Substitutions in a minibinder for the bacterial arginine repressor

Target, the arginine repressor: MKNRRHEAILEIITEQPVATQELLITLLGERGIKTTQATLSRDIQQLSLVKQRDENGVYRYSLPAAAAAEKSLFEEAVISVDYAMNTIVLKCRAGMAQGTCAAIDSVEHQGIVGTIAGDDTIFILVRSEADAKKLSKKFRSELFPRR

Starting binder, 89 residues: MTREERRRAVKALLIQRVADGVSRLEEYRRRGASPEIIAEQEELIERYWNLLEAINANPDASELQLALAEVLIAGLDRRERALARRARR

The binder meets the target with three helices. Helix 1 lies along target Glu7, Leu10 and Leu47. Helix 2 reaches target Thr14, Leu63 and Leu73, and helix 3 covers a largely nonpolar surface that includes target Phe74, Ile104 and Phe139, with Glu142 alongside. All structures and outcomes here are a model's predictions, plausible but untested by experiment. Each design is compared with the baseline, the best binder so far, and substitutions are always in the binder.

Problem: What happens when Val22 goes to Arg and Gln65 to Ser?

Solution: The design ranks worse. In helix 1, Arg22 keeps valine's contact with target Leu47 and adds hydrogen bonds to Ser48 and the Gln46 backbone. In helix 3, the shorter Ser65 still bonds to the backbone of target Glu142 but stops packing against that residue, which also loses its hydrogen bond from binder Ser62. These losses may outweigh the gains, though either substitution could be responsible.

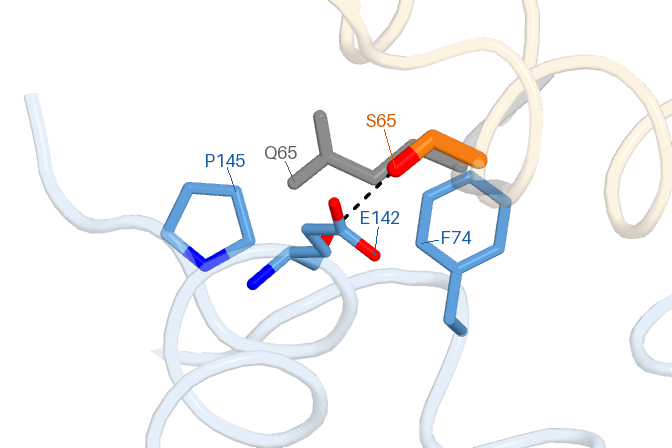
Gln65 to Ser beside target Phe74 and Glu142, with the old side chain gray, the new one orange and target residues blue. Dashes in these pictures mark polar contacts in a single prediction; the text goes by what most predictions agree on, which may be fewer bonds.

Problem: How does Trp49 to Arg fare together with Leu64 to Lys?

Solution: By the model, this design is far less likely to bind. In the baseline, Trp49 of helix 2 rests against target Leu10, Thr14 and Leu63, and Leu64 of helix 3 against target Ile104, Phe139 and Glu142. With both replaced, the binder cannot be placed reliably, perhaps because two largely nonpolar patches would have to bury charges.

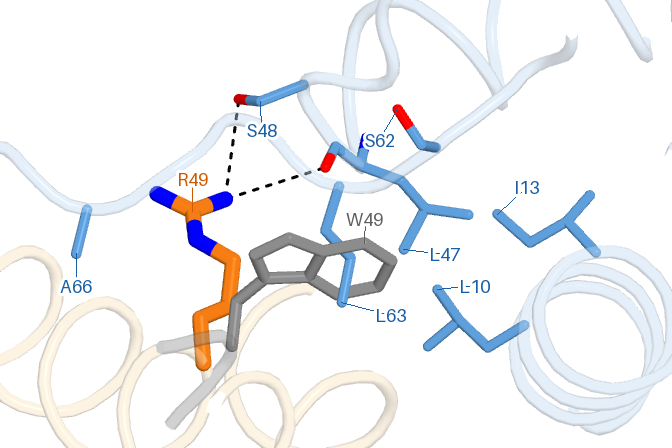
Trp49 to Arg, with target Leu10, Ile13 and Leu63.

Problem: What comes of changing Ile15 to Ala and Leu64 to Ile?

Solution: The pair is far inferior by the score. Ala15 still touches target Glu7 and Glu11 but no longer reaches Leu10. Ile64 keeps leucine's partners, although it branches closer to the backbone. Lost packing at 15 or altered shape at 64 could each contribute.

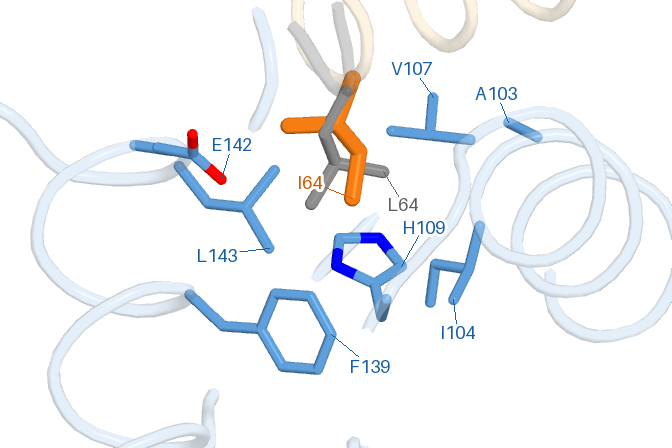
Leu64 to Ile, with target Ile104, Phe139 and Glu142.

Problem: Where does a design with Glu53 to Met and Leu64 to Arg rank?

Solution: It ranks worse. Met53, in helix 2, meets target Thr14, whereas glutamate has no lasting partner. Arg64 forms a salt bridge with target Glu142 and touches Val107, but leaves Ile104 and Phe139. The new contacts seem a poor exchange for that nonpolar packing.

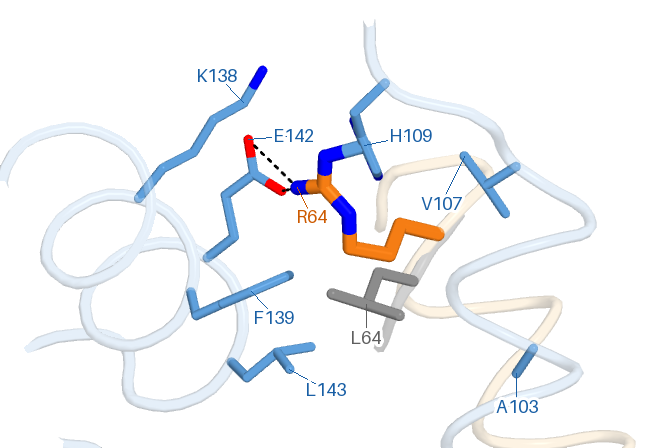
Leu64 to Arg, with target Val107, Phe139 and Glu142.

Problem: What is the effect of Gly75 to Asp, in helix 3?

Solution: It is computed to be favorable, and this design becomes the baseline. Glycine makes no consistent contact, whereas Asp75 lies against target Met96. The added contact may help, as may replacing a flexible glycine within a helix.

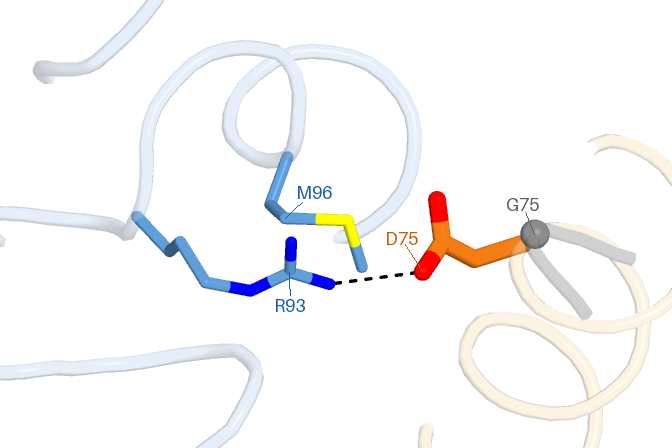
Gly75 to Asp, with target Arg93 and Met96.

Problem: How does Ala67 to Leu, in the same helix, compare?

Solution: The ranking is about the same, so Ala67 stays. Both side chains touch target Ala103, and leucine's extra carbons find no further partner.

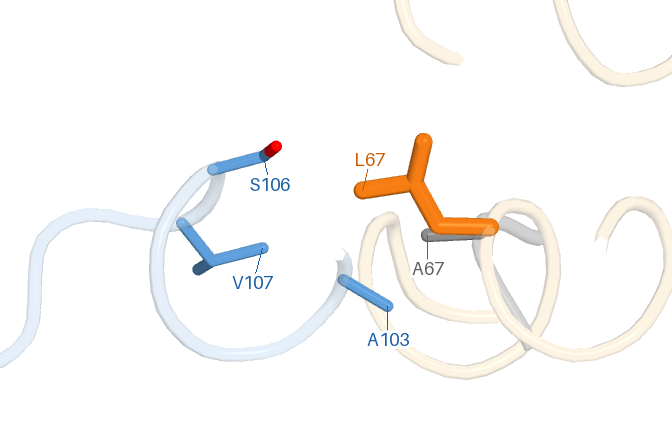
Ala67 to Leu, with target Ala103, Ser106 and Val107.

Problem: What does Leu64 to Tyr do alone?

Solution: The design is inferior by the score. Tyr64 retains target Ile104, Phe139 and Glu142 and adds Val107, so lost partners do not explain the result. A rigid ring with a polar hydroxyl may fit this patch less well than leucine.

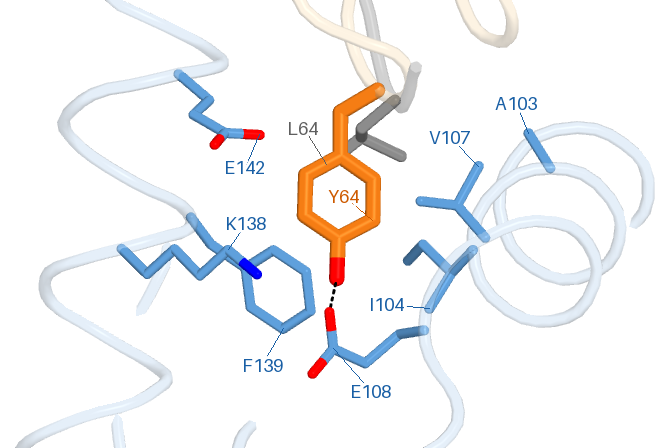
Leu64 to Tyr, with target Ile104, Val107 and Phe139.

Problem: What follows from Leu64 to Met with Leu68 to Ala?

Solution: This design ranks far worse. Met64 holds target Ile104 and Phe139 while trading Glu142 for Leu143. Ala68 keeps target Phe74 but loses Thr100, and hydrogen bonds from binder Asn56 and Ser62 disappear. Alanine probably leaves a gap under helix 3, although its effect cannot be separated from methionine's.

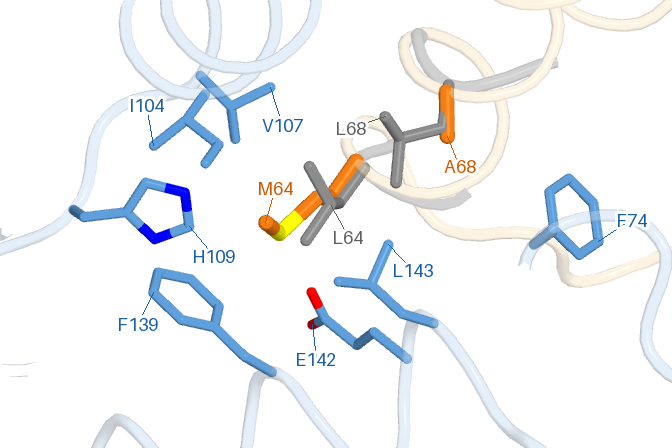
Leu64 to Met and Leu68 to Ala, with target Phe74, Ile104, Phe139 and Leu143.

Problem: How does the binder respond to Ile15 to Asp, in helix 1?

Solution: It is less likely to bind, by the model. Ile15 sits against target Glu7, Leu10 and Glu11, while Asp15 holds on to none of them. The binder shifts, and its Gln16, Val18 and Asp20 lose contacts too. The target's glutamates plausibly repel aspartate, which is also a poor partner for leucine.

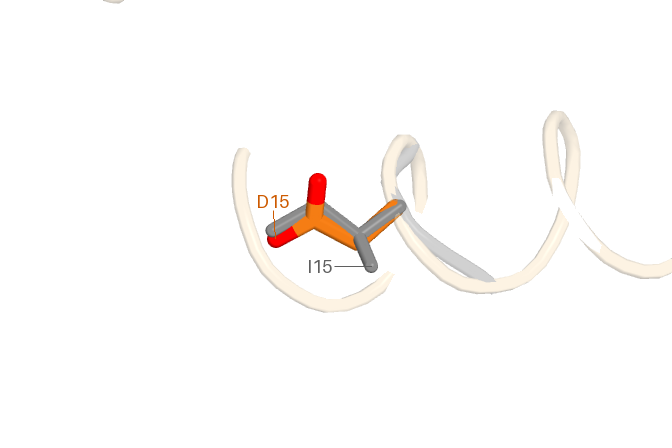
Ile15 to Asp, with the old binder overlaid on the new pose and no target residue near enough to draw.

Problem: What is the outcome of Leu68 to Glu?

Solution: It is computed to be strongly unfavorable. Glu68 remains against target Phe74, reaches Leu143 and replaces leucine's packing on Thr100 with a hydrogen bond. That bond probably cannot repay the cost of stripping water from a carboxylate among nonpolar neighbors.

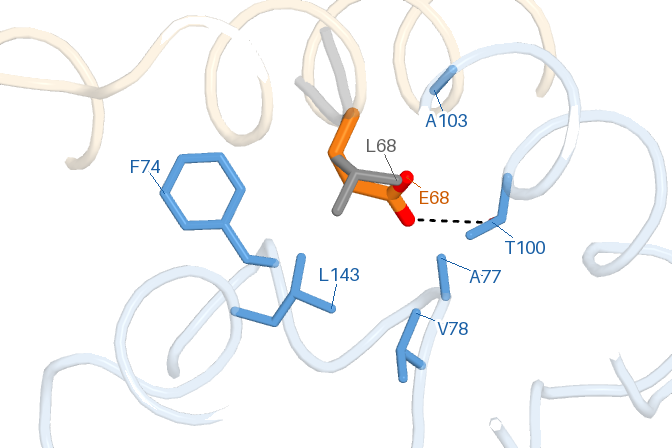
Leu68 to Glu, with target Phe74, Thr100 and Leu143.

Problem: How does Trp49 to Asp, in helix 2, turn out?

Solution: By the score, it is far inferior. In this baseline, tryptophan spans target Thr14, Ser62 and Leu63, whereas aspartate touches Leu63 and Ala65. Binder Leu52 loses its packing on target Thr14, and binder Asn56 its hydrogen bond there. The broad ring appears to cover the surface and seat helix 2 as a small acid cannot.

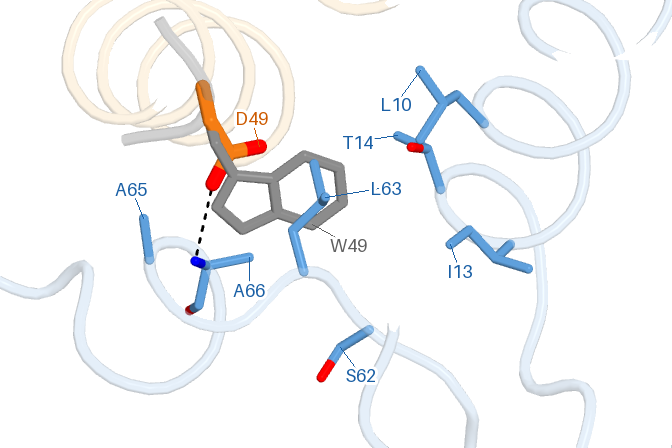
Trp49 to Asp, with target Thr14, Ser62, Leu63 and Ala65.

Problem: What results from Gln16 to Met plus Leu64 to Glu?

Solution: The combination ranks worse. Met16 touches target Glu7, as glutamine does. Glu64 leaves target Ile104, Phe139 and Glu142 for Ala102, Ala103 and Ser106, and the binder moves. A likely cause is that an acid suits neither the nonpolar patch nor the neighboring Glu142, though the methionine may also play a part.

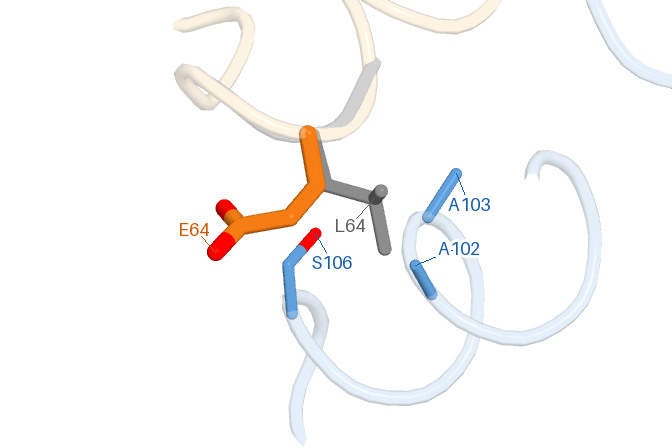
Leu64 to Glu, with the old binder overlaid on the new pose, beside target Ala102, Ala103 and Ser106.

Problem: How do Glu46 to Leu and Ala54 to Glu, both in helix 2, perform?

Solution: The design is superior by the score, and both substitutions join the baseline. Position 46 only grazes the target, at Ala66 before and Pro64 after. Glu54 preserves alanine's contact with target Leu73 and adds a salt bridge to Arg146. That charge pair is an appealing explanation, but neither substitution is tested alone.

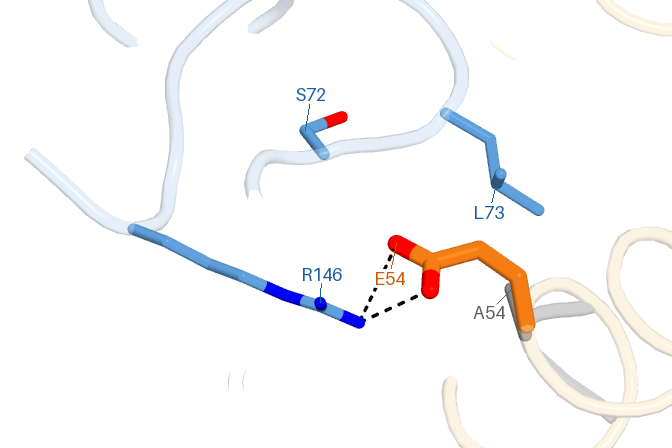
Ala54 to Glu, with target Leu73 and Arg146.

Problem: What happens with Gln16 to Arg and Val22 to Ala, both in helix 1?

Solution: By the model, this design is more likely to bind, and it becomes the baseline. Position 16 still touches target Glu7 and position 22 target Leu47, so the contacts leave the gain unexplained. Arginine may complement the acidic surface nearby, though no salt bridge appears.

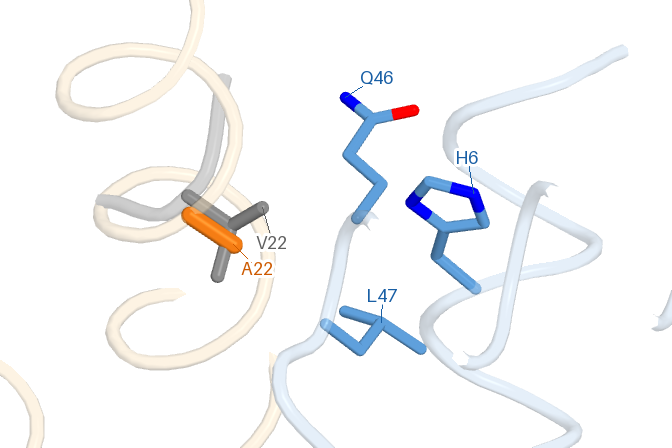
Val22 to Ala, with target His6, Gln46 and Leu47.

Problem: How does Leu64 to Tyr fare on this baseline?

Solution: Again it is computed to be unfavorable. Tyr64 keeps target Ile104 and Phe139, gains Val107 and Lys138, and loses Glu142. The same outcome on two baselines suggests that fit matters more here than reach.

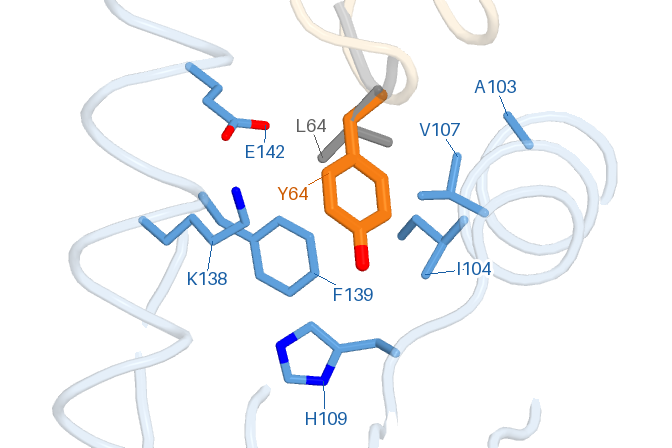
Leu64 to Tyr, with target Ile104, Val107, Lys138 and Phe139.

Problem: What is the effect of Trp49 to Val combined with Gln65 to Ala?

Solution: The design is far less likely to bind, by the model. Tryptophan here lies across target Ile13 and Leu63, while the smaller Val49 reaches only Leu63. Ala65 stays against target Phe74 but gives up both glutamine's packing against Glu142 and its hydrogen bond to that residue's backbone. Binder Ser62 loses its hydrogen bond to target Glu142 as well. Both substitutions shrink a side chain at the interface, and either or both could account for the drop.

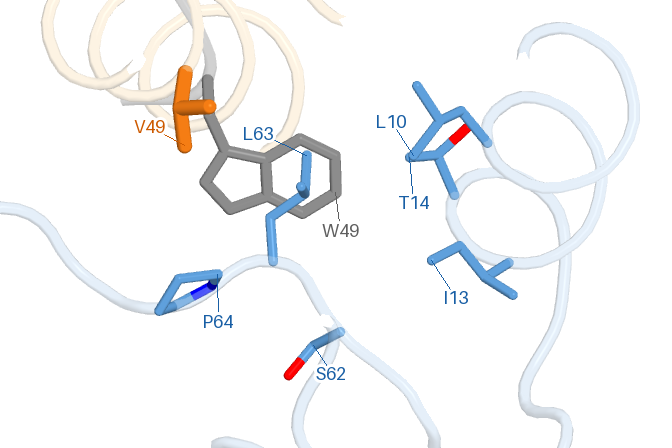
Trp49 to Val, with target Ile13, Thr14 and Leu63.

Problem: What do Ala19 to Gln and Glu63 to Asp do together?

Solution: They rank worse than the baseline. In helix 1, Gln19 keeps alanine's contact with target Glu7, adds Asn3 and His6, and hydrogen bonds to the Asn3 backbone, while binder Arg16 loses target Glu7. In helix 3, Asp63, like glutamate, touches target Val107. Glutamine may crowd its neighbor, or aspartate may suit the helix less, but the contacts do not settle it.

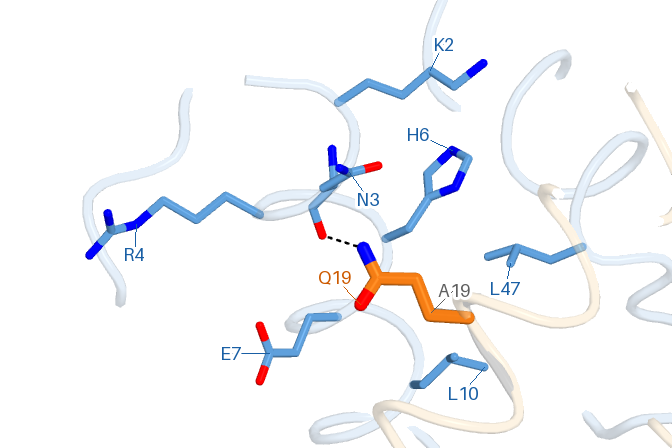
Ala19 to Gln, with target Asn3, His6 and Glu7.

The best design carries Gln16 to Arg, Val22 to Ala, Glu46 to Leu, Ala54 to Glu and Gly75 to Asp. It ranks far better than the starting binder, and its interface is predicted with confidence.

Final binder: MTREERRRAVKALLIRRVADGASRLEEYRRRGASPEIIAEQEELILRYWNLLEEINANPDASELQLALAEVLIADLDRRERALARRARR

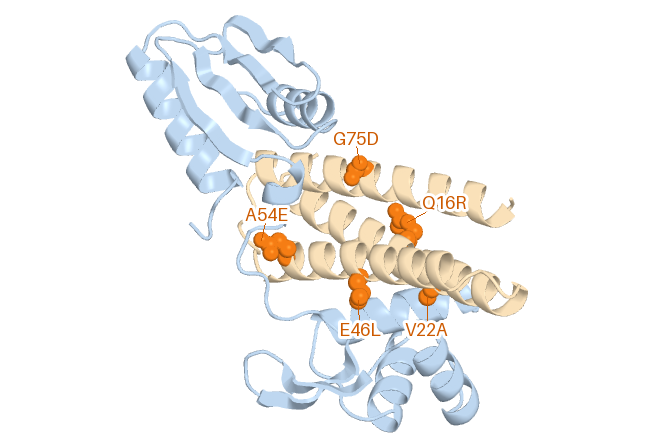
The whole final complex, with the target pale blue, the binder pale orange and the side chains that differ from the start as orange spheres.

Against this target, the predictions favor a nonpolar anchor in each helix. In helix 1, binder Ile15 reaches target Leu10 between two glutamates. In helix 2, the broad ring of Trp49 covers target Ile13 and Leu63. In helix 3, Leu64 fits against target Ile104 and Phe139, and Leu68 against target Phe74 and Thr100. Binder Gln65 also seems worth keeping for its hold on target Glu142, although it is only ever replaced alongside another residue.

The predicted gains lie around these anchors. Aspartate is favored over glycine at binder position 75, beside target Met96. Glu54, which pairs with target Arg146, is favored together with binder Leu46, and Arg16, beside target Glu7, together with a small alanine at 22.

The predictions disfavor an acid at binder position 15, 49 or 68 and a tyrosine at 64. Every design that shrinks an anchor or gives it a charge ranks worse, and no design with a replacement for Leu64 matches its baseline, even when the new side chain touches more of the target.